User: The target is replication initiator protein A from Enterococcus. Where does the starting minibinder sit on it?

Target: MLKNKFKATDVLAQATFHMPKLLFIKSSKYYSMSAQAKYAYSLLNEYLEEALIEKRIDEKKQVYISYTNQELAILLNVSEEEIEEIKNELEDYDLLTIEFGRIYLKELIATIEDVHSYQYQNSFLIHGQDEV

Starting binder: MRRRVRRLFKEVSDVFFELLEGFNELLSLEFLEDLEEPEEFPFTSKSGNKEAVISKKGNSYIIQLNDLIISLVIEEDYFSITPIQ

Folding the sequences together gives this model.
Amino acid sequence: MLKNKFKATDVLAQATFHMPKLLFIKSSKYYSMSAQAKYAYSLLNEYLEEALIEKRIDEKKQVYISYTNQELAILLNVSEEEIEEIKNELEDYDLLTIEFGRIYLKELIATIEDVHSYQYQNSFLIHGQDEV
Amino acid sequence: MRRRVRRLFKEVSDVFFELLEGFNELLSLEFLEDLEEPEEFPFTSKSGNKEAVISKKGNSYIIQLNDLIISLVIEEDYFSITPIQ
């Protein structure tokens, strides 16, 4: 059986982008973030693996991203002024810190209230029974 | 994720960013879960220059912005967003 060769459009269609669901739950503290900030966080999160491969690891074994505002503006298709607004917004939500030109992305935190408000409420009872 | 991969990813990112700008008013887990086949929900991009339609098709949400078609799938921890050509 012959396999089809990948076409250029097939390769582009494999470029799946992931955005964390917690950013889009109305009860989440992150829901009020701008679309630009949610997108920027998701994109930066995808770049963490590349940063690790490039050995961008500090003395405490924390991974950092070292893009300039100009580079980020190109990646996000926004102005450099908008990059500063995005950085400030992400810092306000405690999703990044910047130290000596290094961008440290921080994990999203789901609270107990977020879990209870999420659509798990019908499966909440079943989920608790399915625990090992 | 080097220069070559970054340029292809950038073009995909530009498409996603443009659509997310149009979507952010409406993009919520609750809205997407309430959308039913064959409903089409129109919306306008933040700039007002582009109009798009989101609809549910099976287990996917299809977002059409002029010539661009994007599939969105709700997974356990993520929305997975893929351009369709």

Expert: It covers a target strand and neighboring helices. Binder Phe79 and Ile81 pair through their backbones with target Met19 and Phe17, while the binder's first helix lies against target Phe24, Ala35, Gln36 and Tyr39. All structures and effects here come from comparing computer predictions, and none is measured.

User: Each mutant is built on and compared with the incumbent, the best binder so far. What do E75K and I81V do together?

Expert: Predicted affinity is about the same, so the incumbent stays. Binder position 75 hydrogen-bonds to target Lys21 through its backbone, which may explain why reversing the charge is tolerated. The smaller Val81 keeps the strand pairing but loses isoleucine's packing against target Phe17 and Met19. The binder shifts, and its Arg6 gains a salt bridge to target Glu46, possibly compensating.

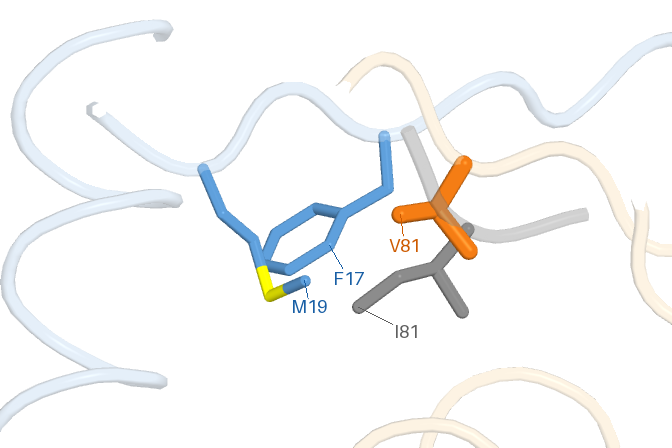
I81V beside target Phe17 and Met19, with the old side chain gray, the new one orange and target residues blue. These views use one predicted model apiece and draw its polar contacts as dashes; the discussion ignores those that don't recur across predictions.

User: What about R6L with E75D?

Expert: The mutant roughly ties in the prediction and is not kept. Binder Arg6 rests against target Leu75, whereas Leu6 meets target Tyr47, trading one hydrophobic partner for another. Asp75 preserves the backbone hydrogen bond to target Lys21.

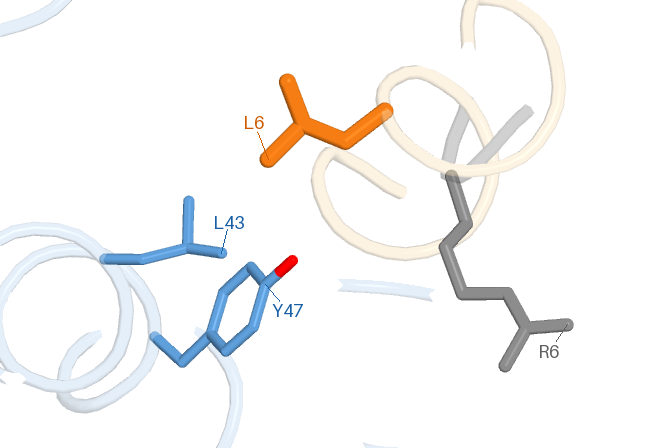
R6L near target Leu43 and Tyr47, with the old binder overlaid on the new pose.

User: And E33D with F79L?

Expert: This mutant is predicted to bind better and becomes the incumbent. Like phenylalanine, binder Leu79 pairs with target Met19 and nestles against target Lys21 and Phe24, so a ring seems unnecessary. Asp33 grazes target Tyr118 and Asn122, where Glu33 has no stable contact. Neither mutation can be credited alone.

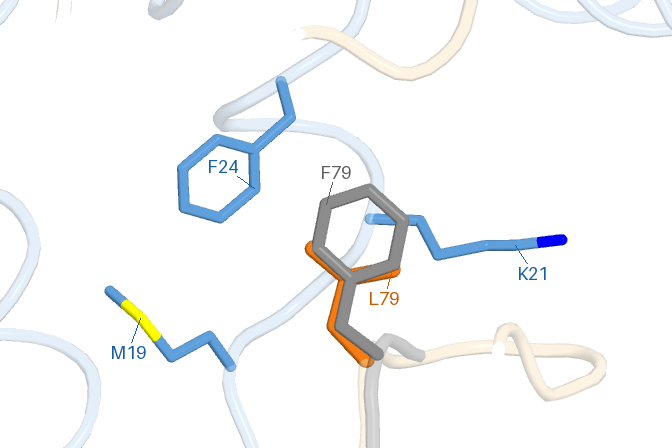
F79L among target Met19, Lys21 and Phe24.

User: How do N24G and S28E fare?

Expert: The modelled interface improves, and both are carried forward. Binder Asn24 hydrogen-bonds to target Lys38 and the Met33 backbone; glycine gives that up, only brushing target Phe24 and Tyr31. Ser28 lies against target Lys26 and Tyr31, while Glu28 just reaches that lysine. The binder shifts, bringing its Phe23 onto target Phe24. Removing a side chain may permit this aromatic contact, and glutamate may suit the positive lysine, but their effects are not separated.

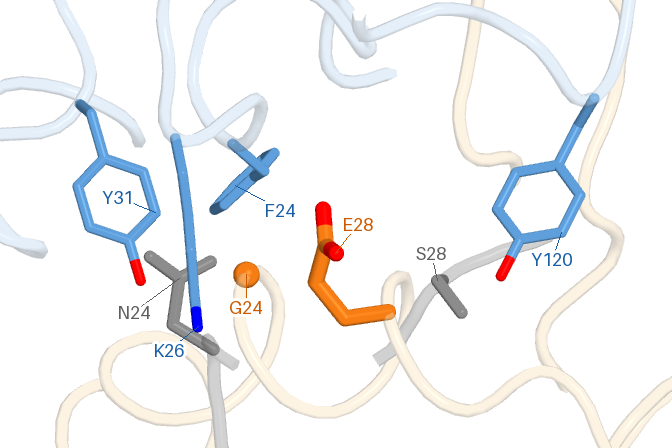
N24G and S28E near target Phe24, Lys26, Tyr31 and Tyr120, with the old binder overlaid.

User: What does D34K do?

Expert: Predicted affinity is lower, so binder Asp34 stays. Neither side chain holds a contact with the target. The pose changes with the charge reversal, but the contacts do not explain the loss.

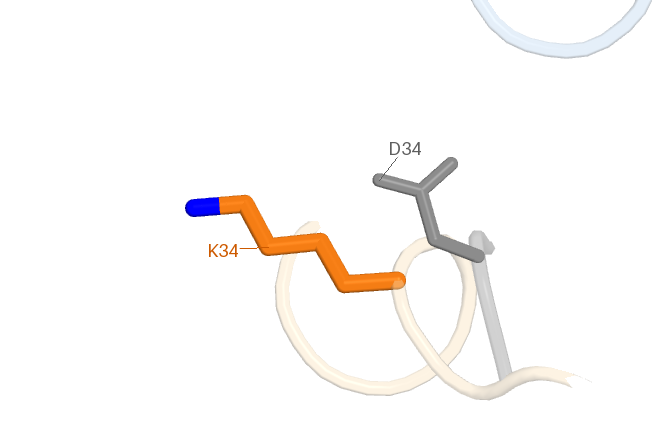
D34K with the old binder overlaid and no target residue close enough to draw.

User: And E21W?

Expert: It comes out far behind in the prediction and is dropped. Like glutamate, tryptophan only skims target Ala35, so its large ring finds little to bury against. The binder moves and its Phe23 leaves target Phe24, which may contribute.

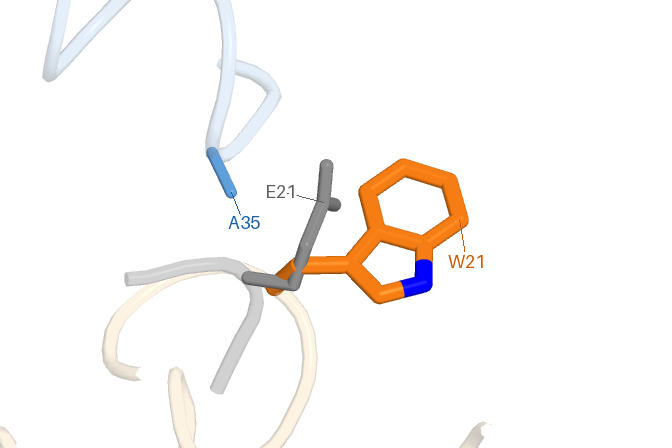
E21W beside target Ala35, with the old binder overlaid.

User: What happens with R6V?

Expert: The mutant is predicted to bind far worse, so the incumbent stands. Binder Arg6 now lightly touches target Leu12, Ala15 and Tyr47. Valine settles on target Leu75 instead, and binder Phe17 loses target Ala35 as the pose shifts. Since leucine is tolerated here in an earlier paired mutant, valine's short, branched shape may matter more than the lost charge.

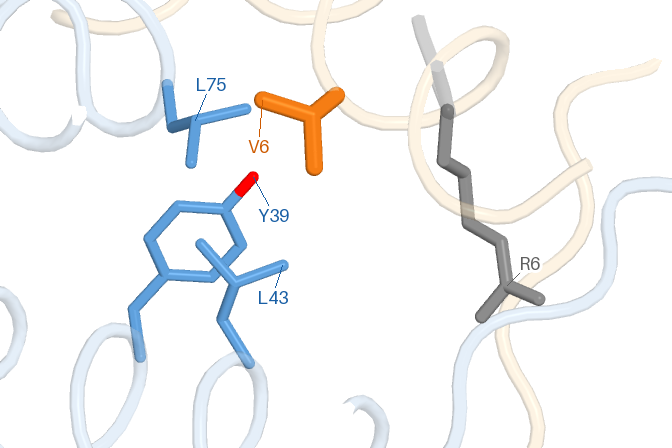
R6V near target Tyr39, Leu43 and Leu75, with the old binder overlaid.

User: How about D33S?

Expert: It is inferior by the score, and binder Asp33 remains. Neither residue has a lasting target contact in this pose, so the reason is unclear.

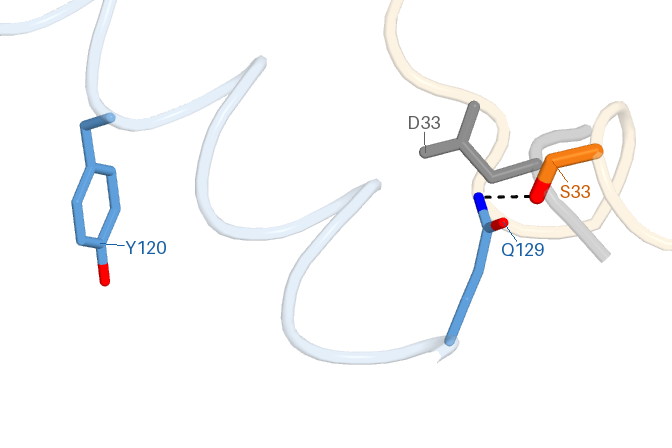
D33S near target Tyr120 and Gln129.

User: What do R4V and E21R do together?

Expert: The modelled interface deteriorates, and neither is kept. Binder Val4 loses arginine's faint contact with target Ala15, while Arg21, like glutamate, merely grazes target Ala35. The binder repositions: its Phe16, Phe23 and Leu79 lose packing with target Tyr39, Phe24 and Lys21, respectively. New contacts from binder Leu8 and Phe9 apparently fail to compensate.

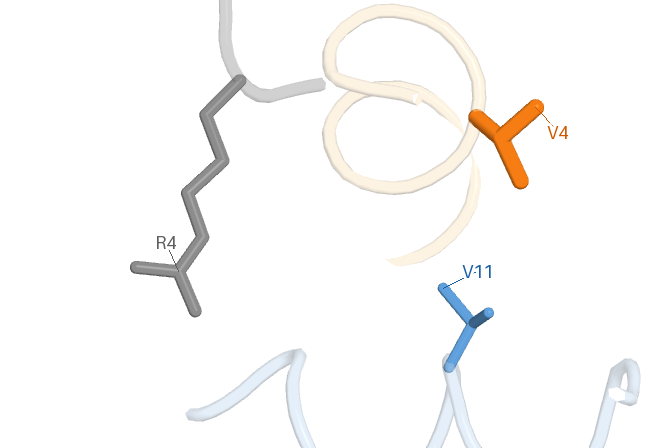
R4V near target Val11, with the old binder overlaid.

User: And G24Q?

Expert: Predicted affinity is lower, so glycine stays. Where glycine hardly meets the target, glutamine leans on target Tyr31 and hydrogen-bonds to target Lys38. Yet the pose shifts, and binder Leu27 replaces binder Phe23 against target Phe24. This suggests that leaving room at position 24 is worth more than a local hydrogen bond.

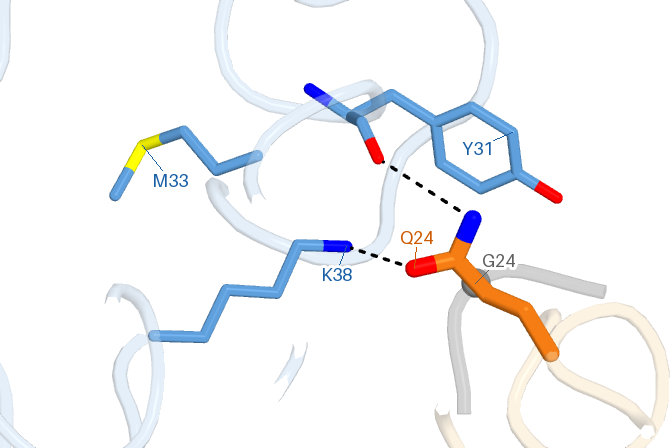
G24Q near target Tyr31, Met33 and Lys38, with the old binder overlaid.

User: What about S13D with E76F?

Expert: This mutant is far inferior by the score and is discarded. In the incumbent, Ser13 hydrogen-bonds to the backbone of target Asn77, and the Glu76 backbone bonds to target Lys21. The mutant cannot be placed reliably, so its contacts are unknown. Aspartate could be unwelcome beside a backbone carbonyl, but either mutation may be responsible.

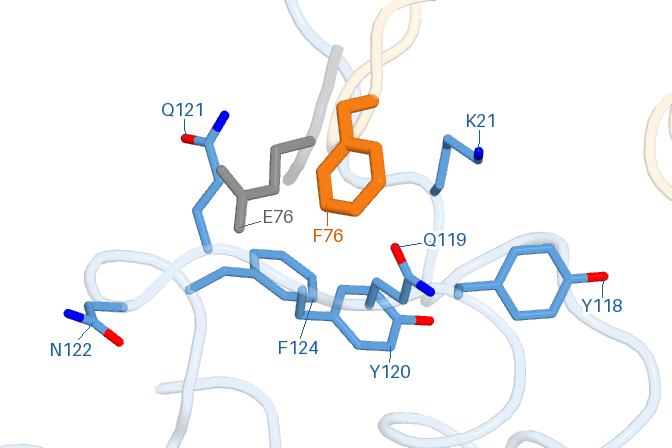
E76F with target Lys21, Tyr118, Tyr120 and neighboring residues.

User: How do E21K and L29G fare?

Expert: Predicted affinity is much lower, leaving the incumbent in place. Binder Lys21 brushes target Tyr31 as well as Ala35, neither leucine nor glycine at 29 steadily touches the target, and the pose shifts. Direct contacts explain little. Every mutant replacing binder Glu21 falls behind, hinting that its negative charge matters, though only E21W tests the position alone.

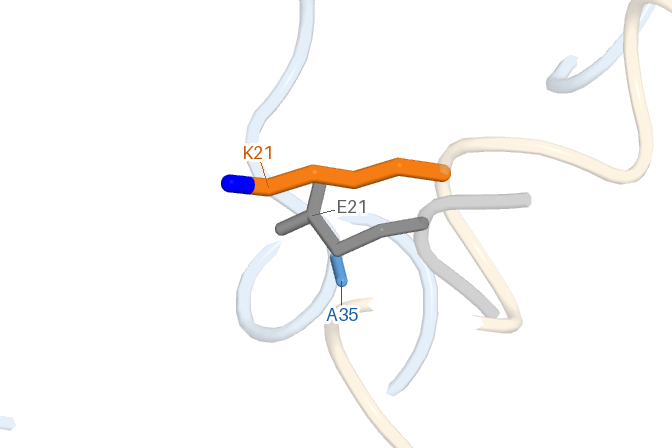
E21K beside target Ala35.

User: What does E30P do?

Expert: It comes out ahead in the prediction and becomes the incumbent. Neither glutamate nor proline has a stable target contact here. Proline restricts the backbone and might steady the binder loop following the first helix, but that is an inference.

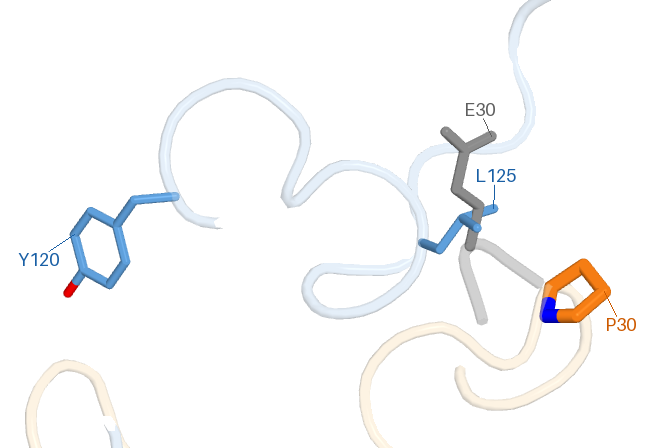
E30P near target Tyr120 and Leu125.

User: And S13Q with E25D?

Expert: The pair is predicted to bind worse and is not adopted. Binder Ser13 has no steady partner in this incumbent, whereas Gln13 hydrogen-bonds to the backbone of target Leu76. Asp25 turns a glancing contact with target Lys26 into a salt bridge. However, the binder shifts, and its Val12 loses both packing against target Tyr39 and a backbone hydrogen bond to target Asn77, perhaps outweighing those gains.

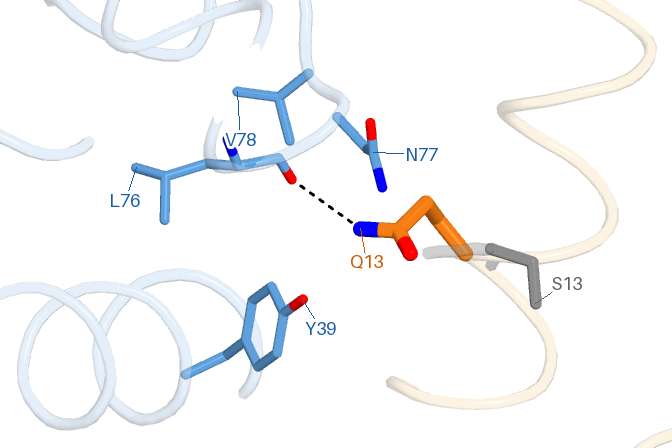
S13Q near target Tyr39, Leu76, Asn77 and Val78.

User: What happens with F16L and F17Y?

Expert: The modelled interface deteriorates sharply, so both phenylalanines stay. Binder Leu16 retains target Tyr39 and adds target Phe17. Binder Tyr17 also keeps target Tyr39, but leaves target Ala35 and Gln36 for Val78 and a hydrogen bond to the Leu76 backbone. Binder Val12 and Phe23 lose their contacts as the pose shifts. The added hydroxyl may draw the helix out of position, though the smaller leucine could also be responsible.

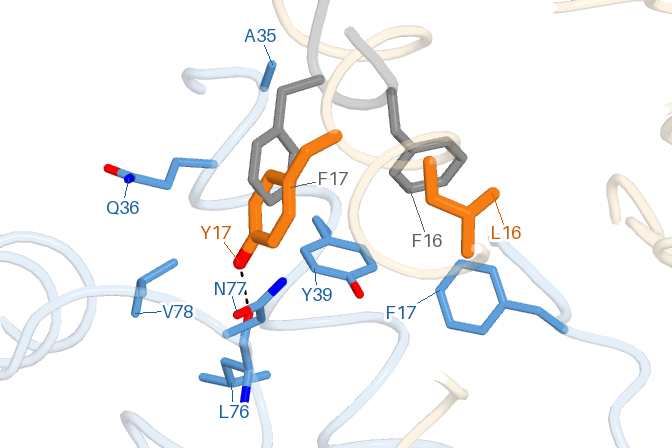
F16L and F17Y among target Phe17, Ala35, Gln36, Tyr39, Leu76 and Val78.

User: How about Y78L?

Expert: Predicted affinity is essentially unchanged, and the incumbent stays. Binder Tyr78 lies against target His18 and Pro20, while leucine only skims that strand. Binder Leu27 gains a contact with target Lys21, possibly offsetting the loss.

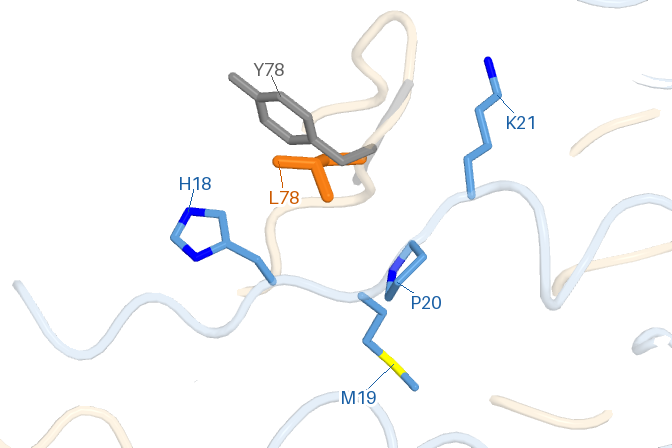
Y78L beside target His18, Met19, Pro20 and Lys21.

User: Which design is best overall?

Expert: The one carrying N24G, S28E, E30P, E33D and F79L. It is predicted to bind far better than the start, with a confidently modelled interface.

Final binder: MRRRVRRLFKEVSDVFFELLEGFGELLELPFLDDLEEPEEFPFTSKSGNKEAVISKKGNSYIIQLNDLIISLVIEEDYLSITPIQ

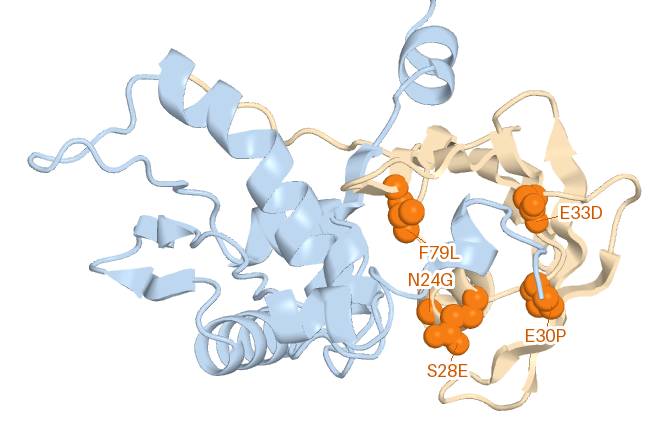
The final complex, with the target pale blue, the binder pale orange and side chains that differ from the start as orange spheres.

User: What does this target want from a binder?

Expert: The predictions favor strand pairing beside a hydrophobic helix face. Binder Asp77, Leu79 and Ile81 make backbone bonds to target Lys21, Met19 and Phe17, and binder Thr82 hydrogen-bonds to target Thr16. Aliphatic side chains suit binder positions 79 and 81, while 75 and 78 appear more tolerant.

On the helix, they favor binder Phe16 and Phe17 against target Tyr39, binder Leu20 against target Met19 and Ala35, and binder Phe23 against target Phe24. Glycine at binder position 24 appears to leave room for this fit, and binder Glu28 forms a salt bridge with target Lys26. Before the helix, binder Val5 and Arg7 cover target Leu75, Leu8 meets target Phe17, and Val12 holds target Tyr39 and Asn77. Binder Pro30, Asp33 and Asp34 are preferred despite lacking steady contacts.

The predictions disfavor valine at binder position 6, glutamine at 24, replacing Glu21, and the pairs F16L with F17Y and S13D with E76F. They also suggest avoiding new hydrogen bonds or salt bridges that come at the expense of the existing hydrophobic packing.